# A minibinder against a DUF6504 domain

The binder covered a patch of β-strands and neighbouring loops on a DUF6504 domain-containing protein from Candidatus Hakubella thermalkaliphila. This surface offered aromatic and aliphatic side chains, flanking arginines and exposed backbone. All structures and effects described here are computed predictions, plausible but untested by measurement.

Target sequence: MSKLYHEPIEVEFTKDGFRSFRWRGNYYRIQRVCGLWRERHGWWAQEGEVERLHLRVEAHNQGIYDLYRDRTKGRWYLERIWD

Starting binder, 72 residues: SEEIEEMVEIIKEFVKDIMEEDGSAEEAARVAKQLAKLMFEDGGSDPDEYRTVLYELMQFISELEEERQEDD

This is the structural model for those sequences.
């Protein structure tokens, strides 16, 4: 089961790659990247123009998180948490 | 292959966004390597293809860094 959020986050990348993200004041160390994909919709779509770069990551707590960067807004978001 | 080409394009977009957020070329390179490993960690990967992808990504990062320095 998963829960959908679409909430802003802060992502840290360092000389070790994607290192962590912070959501609702909590720190999540990224252990590994599990997937990546792109989502693109043109301005004609119901949601309007969307361009997102997605990451699925496993955090230190072994939780799976879907993150994305919204390229039109220049911000990172937590999309989904998987149980 | 077409799947590898799509993944390389996605990684290039990540790299570009990182450098627009004031990320260093070294940080972008580490992210690019981290993401490229997804394509080649399944075992039986072609090491020559992996090196070619990494070379292309590193060249792309160098070009972005050069453009950024020209604007400064």
């Amino acid at each position: 089961m998963s829960k959908l959020y679409h909430e802003p986050i802060e992502v840290e990348f360092t000389k070790d790659g994607f290192r962590s993200f912070r959501w609702r004041g909590n720190y999540y160390r990224i252990q590994r990247v599990c997937g990546l994909w792109r989502e693109r919709h043109g301005w004609w779509a119901q949601e309007g123009e969307v361009e997102r770069l997605h990451l699925r990551v496993e955090a230190h707590n072994q939780g799976i998180y879907d993150l994305y960067r919204d390229r039109t807004k220049g911000r990172w978001y937590l999309e989904r948490i998987w149980d | 292959s077409e799947e590898i080409e799509e993944m390389v394009e996605i990684i290039k977009e990540f790299v570009k966004d990182i450098m627009e957020e004031d990320g260093s070329a070294e940080e972008a390179a580490r992210v690019a390597k981290q993401l490229a490993k997804l394509m080649f960690e399944d075992g039986g990967s072609d090491p020559d293809e992996y090196r070619t992808v990494l070379y292309e990504l590193m060249q792309f990062i160098s070009e972005l860094e050069e453009e950024r320095q020209e604007d400064d």

On binder helix 1, I10 lay against target L36, W37 and R38, while binder F14 met target F18, L53, L55 and W76. Acidic residues along that helix paired with target R38, R69 and R71. Helix 2 covered the target loop from F13 to F18 and the target strand from V33 to L36. Each variant was made from, and compared with, the best binder so far, called the working design.

## 1. F14L

As far as binding the target goes, F14L was predicted to be detrimental. Leucine still reached target F18 and W76 but lost the ring's contacts with target L53 and L55, probably leaving this hydrophobic patch underfilled. The binder kept F14.

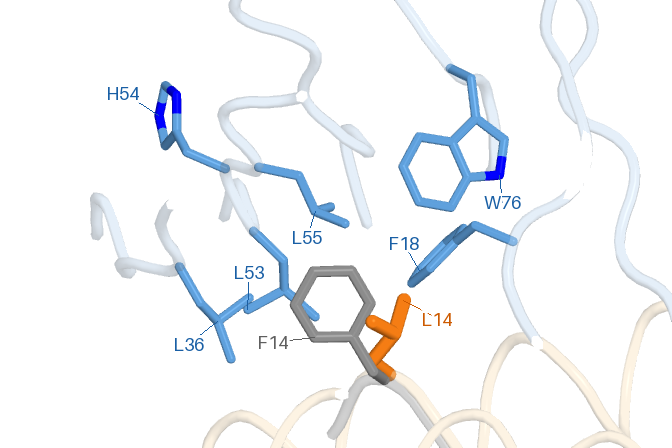
F14L, with the old side chain gray, the new one orange, and target residues including F18, L53, L55 and W76 blue. Here and below, any dashes link polar atoms that lie close in one sampled model; the text goes by what most predictions agree on, which may be fewer bonds.

## 2. E13M

In this binder, E13M did not appreciably alter predicted binding. Methionine lay against target R38, L53 and R71 as glutamate had, but without the salt bridges to the arginines. Packing may have mattered more here than charge. The working design was unchanged.

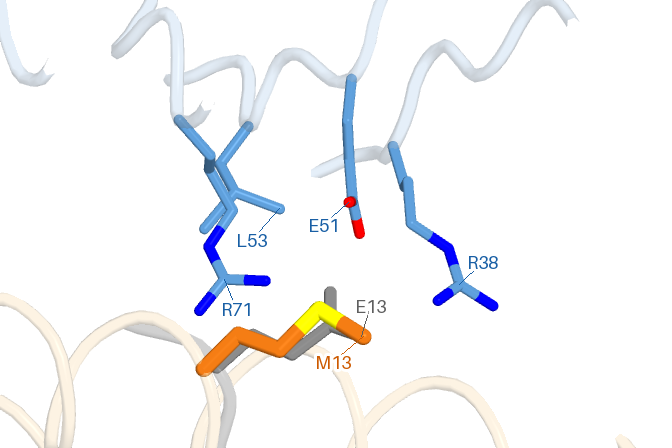
E13M beside target R38, E51, L53 and R71.

## 3. D17Y/E27H

With D17Y/E27H in place, modelled binding fell. Binder D17 had formed salt bridges with target R69 and R71; tyrosine instead touched target F13, R69 and W76, hydrogen-bonding to the last. Binder H27 added hydrogen bonds to the target's loop backbone. The new contacts apparently did not repay what was lost, and the pair was dropped.

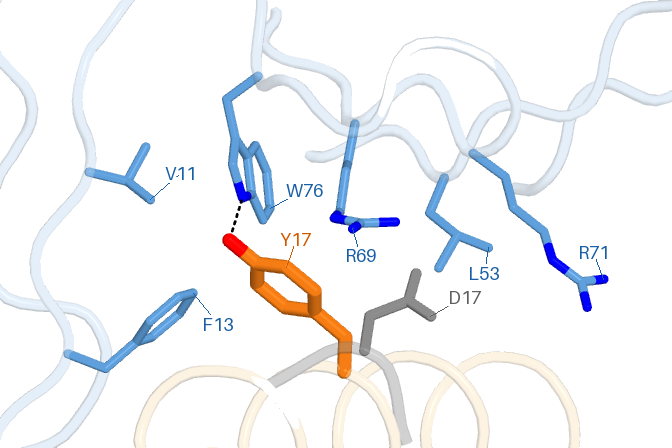
D17Y among target F13, R69, R71 and W76.

## 4. M7L/E27A

For binding to the target, M7L/E27A was computed to be neutral. Leucine only grazed target L36, where methionine had rested, and alanine kept glutamate's contact with target T14 but not F13. A new salt bridge between binder E6 and target R38 may have offset these losses. Neither substitution was kept.

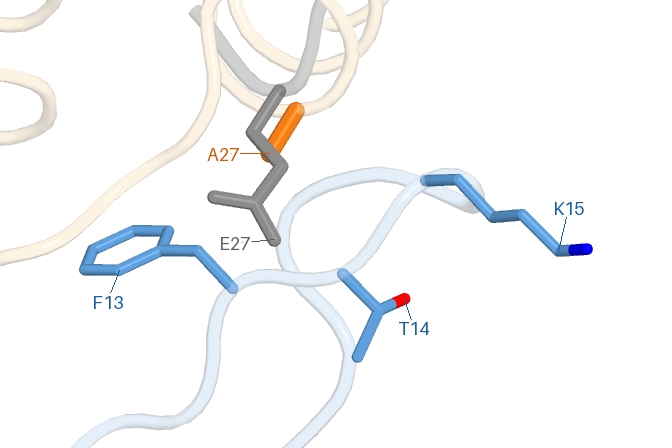
E27A next to target F13, T14 and K15.

## 5. E27H

On its own, E27H boosted predicted binding. Glutamate had simply leaned on target F13 and T14. Histidine kept those contacts, reached target K15 and hydrogen-bonded to the backbone of target F13 and K15, plausibly anchoring helix 2 to the loop. Elsewhere, binder E21 gained a hydrogen bond to target W76.

E27H entered the working design. The result also pointed to D17Y, with its lost salt bridges, as the liability in variant 3.

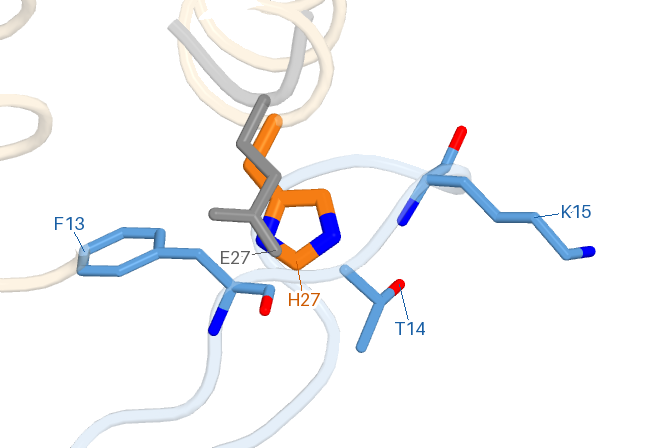
E27H alongside target F13, T14 and K15.

## 6. F14Y/I18Y

With F14Y/I18Y in place, expected binding fell sharply, and the binder could not be placed reliably on the target. Binder F14 had nestled among target L36, L53, L55 and W76, and binder I18 against target F13. A buried hydroxyl or excess bulk could have been responsible, but the substitutions were not separated. Both were discarded.

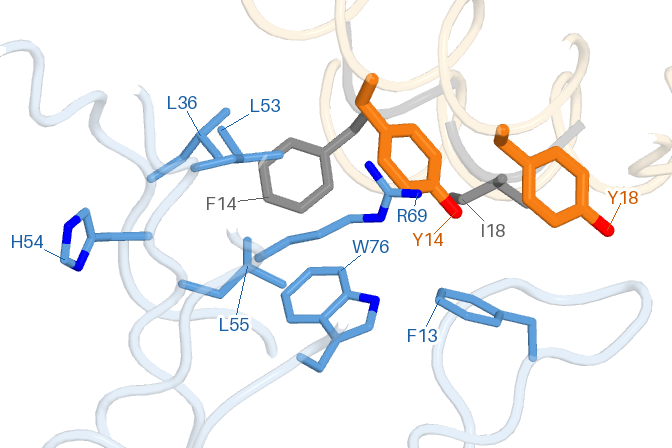
F14Y/I18Y with target F13, L36, L53, L55 and W76.

## 7. E13L

In terms of predicted binding, E13L was neutral and was not adopted. Like methionine, leucine gave up the salt bridges while staying against target R38, L53 and R71. Arginine has a long aliphatic stem, which may explain why a nonpolar neighbour served about as well as an acid.

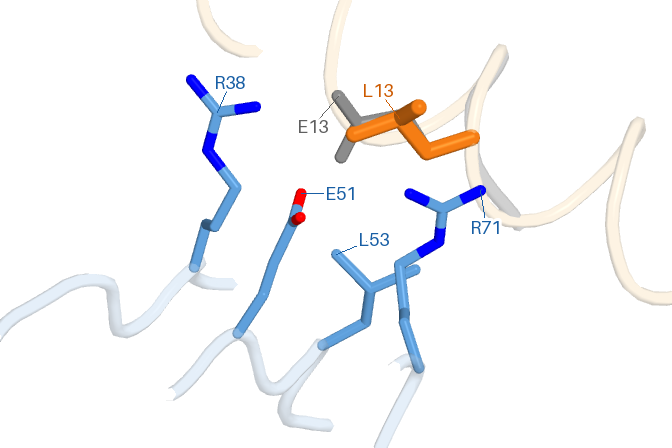
E13L near target R38, E51, L53 and R71.

## 8. M7Q/I10Q

In this binder, M7Q/I10Q greatly reduced modelled binding, and no dependable complex emerged. Binder M7 had by now only skimmed target L36, whereas binder I10 had sat across target L36, W37 and R38. Losing that hydrophobic isoleucine to a polar amide was the likelier cause, though it was not tested alone. The pair was rejected.

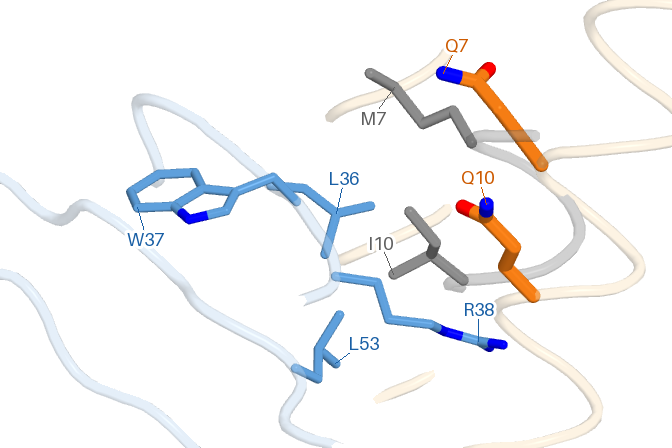
M7Q/I10Q with target L36, W37, R38 and L53.

## 9. D22T

With D22T in place, computed binding stayed level. Threonine settled against target F13, which aspartate had hardly reached, but binder H27 lost its hydrogen bond to that residue's backbone and its packing against target K15. Gains and losses may have cancelled, and the working design stood.

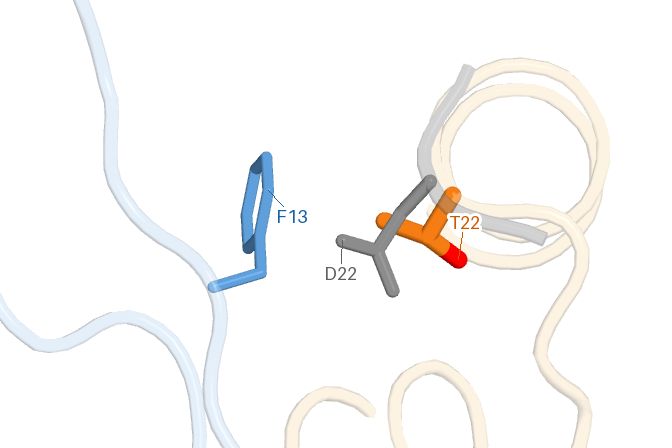
D22T beside target F13.

## 10. E9D

As far as binding goes, E9D was predicted to be neutral. Although binder E9 had paired with target R38 at the start, it made no lasting contact in the working design, and neither did aspartate. Shortening it presumably left little to gain or lose, and glutamate stayed.

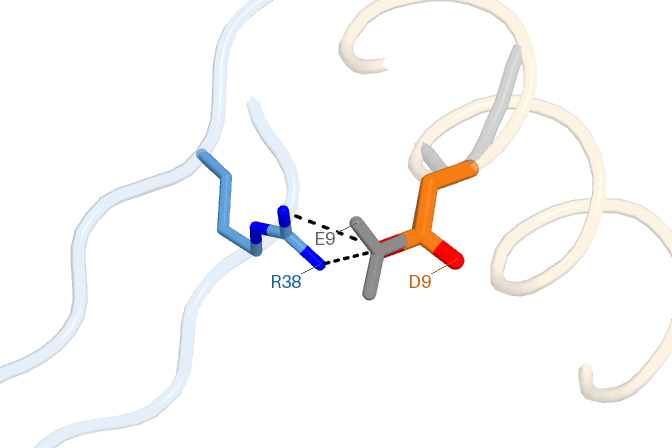
E9D and target R38.

## 11. I18L/L35R

The pair I18L/L35R cut predicted binding severely, leaving the binder's placement uncertain. Binder I18 had touched target F13, and binder L35 target V33. Leucine at position 18 changed mainly shape, whereas arginine brought a long, charged chain to a nonpolar surface. The latter seemed more disruptive, although this variant could not prove it. Neither was retained.

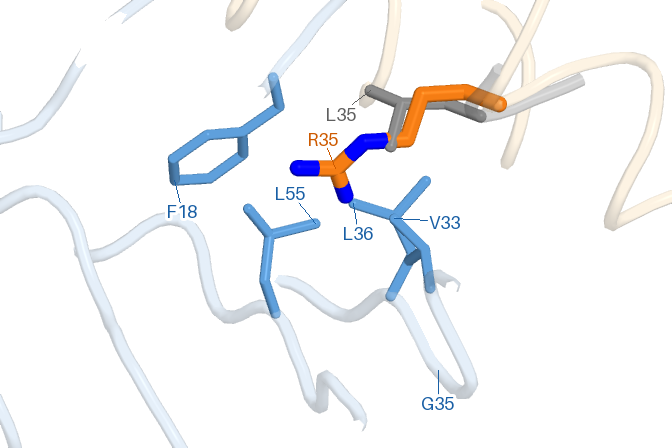
L35R, laid onto the earlier design's pose, with target F18, V33, L36 and L55.

## 12. Q34D/L35R

With Q34D/L35R in place, modelled binding dropped steeply, again without a trustworthy complex, and the pair was set aside. Binder Q34 had contacted target F18 and V33 and hydrogen-bonded to the former's backbone, which the shorter aspartate might not manage. Suspicion of L35R grew because it was shared with variant 11, but Q34D could also have contributed.

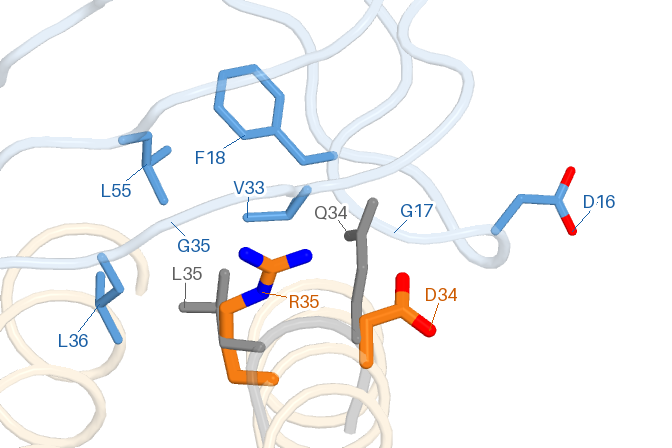
Q34D/L35R, laid onto the earlier design's pose, with target G17, F18, V33 and L36.

## 13. D22Q

For binding to the target, D22Q was computed to be neutral. Glutamine, like threonine, made fuller contact with target F13 than aspartate had. Extra packing at this spot seemed to be worth little by itself, and the substitution was not carried forward.

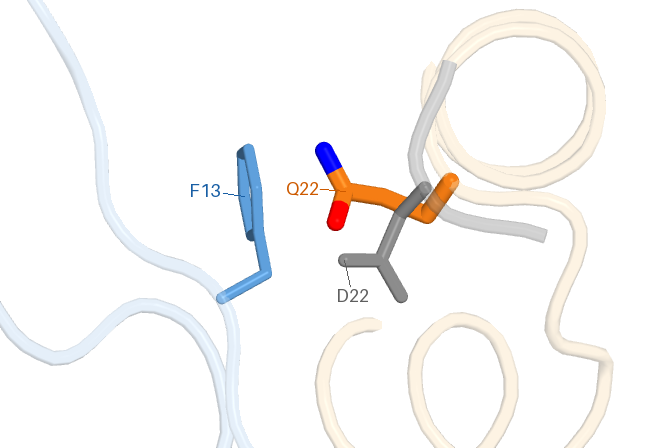
D22Q next to target F13.

## 14. E26A/R30G

In this binder, E26A/R30G improved predicted binding. Binder E26 had only brushed target K15, while binder R30 had rested on it and hydrogen-bonded to its backbone. Alanine and glycine made just glancing contact with the loop, so local contacts did not explain the gain.

Elsewhere, binder F14 and L35 gained contact with target F18, and binder Q34 with target G17. Smaller residues may have let the helices seat better. Both substitutions joined the working design, their separate contributions unknown.

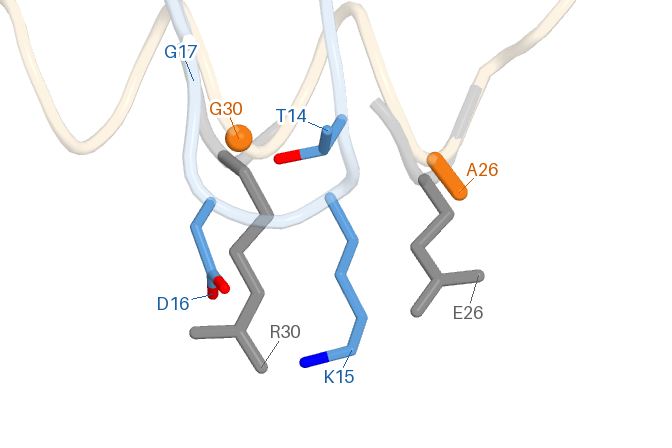
E26A/R30G facing target T14, K15, D16 and G17.

## 15. E13L

With E13L in the updated working design, expected binding stayed level. Leucine again preserved contact with target R38, L53 and R71 without the salt bridges, suggesting that this tolerance had survived the changes to helix 2. Glutamate remained.

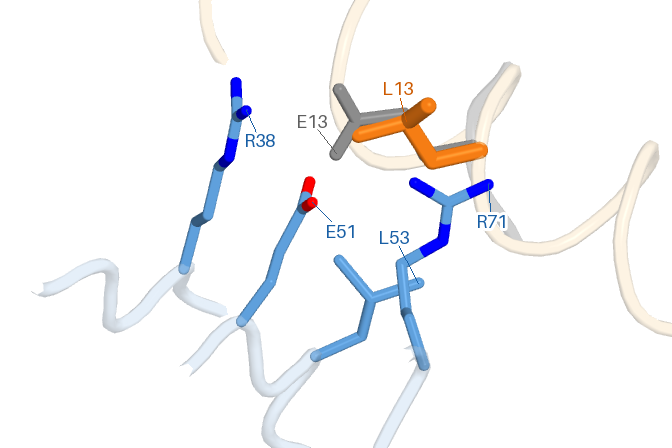
E13L among target R38, E51, L53 and R71.

## 16. D22T/L38H

As far as binding the target goes, D22T/L38H was predicted to be beneficial. Binder L38 had lain along target V33 to L36; histidine let go of target L36 but hydrogen-bonded to the backbone of target V33. Threonine again closed on target F13, and binder I18 reached target W76.

D22T alone had been neutral, which suggested that histidine supplied the gain, though that test used an earlier working design. Both substitutions were kept.

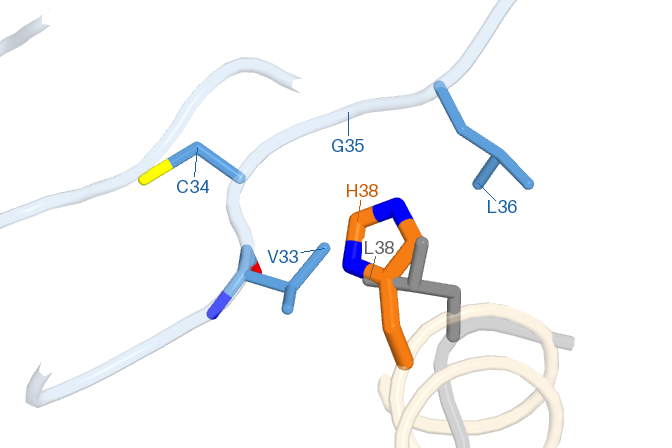
L38H along target V33, C34, G35 and L36.

## The final design

The best design overall was variant 16, carrying D22T/E26A/H27/R30G/L38H, where H27 came from E27H. It was predicted to bind far better than the starting binder, with a confidently modelled interface.

Final sequence: SEEIEEMVEIIKEFVKDIMEETGSAAHAAGVAKQLAKHMFEDGGSDPDEYRTVLYELMQFISELEEERQEDD

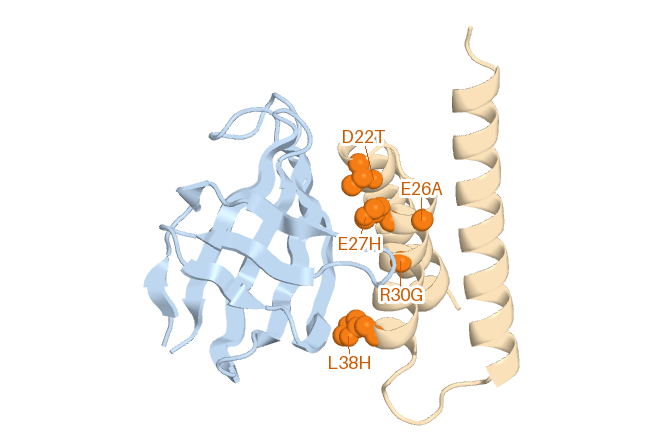
The whole final complex, with the target pale blue, the binder pale orange and side chains that differ from the start as orange spheres.

## What this target wants from a binder

The predictions favoured a hydrophobic centre built on binder F14, whose ring spanned target F18, L36, L53, L55 and W76; leucine served less well. Around it they favoured aliphatic side chains at binder positions 10, 18 and 35, and glutamine at 34 to meet the target backbone, although this evidence came from paired substitutions.

Along helix 2, the preferred designs offered hydrogen-bonding groups to exposed target backbone. Histidine at binder position 27 helped by itself, though only its packing persisted in the final model, and histidine at 38 bonded to the strand at target V33. Small residues at binder positions 26 and 30 were favoured together, facing the loop.

Near the target's arginines, the predictions supported keeping binder D17 paired with target R69 and R71. Binder position 13 accepted glutamate, methionine or leucine, and single changes at 9 and 22 mattered little. The changes to avoid most were those that brought polar, charged or bulkier groups into the hydrophobic centre, a feature of every variant whose predicted binding collapsed.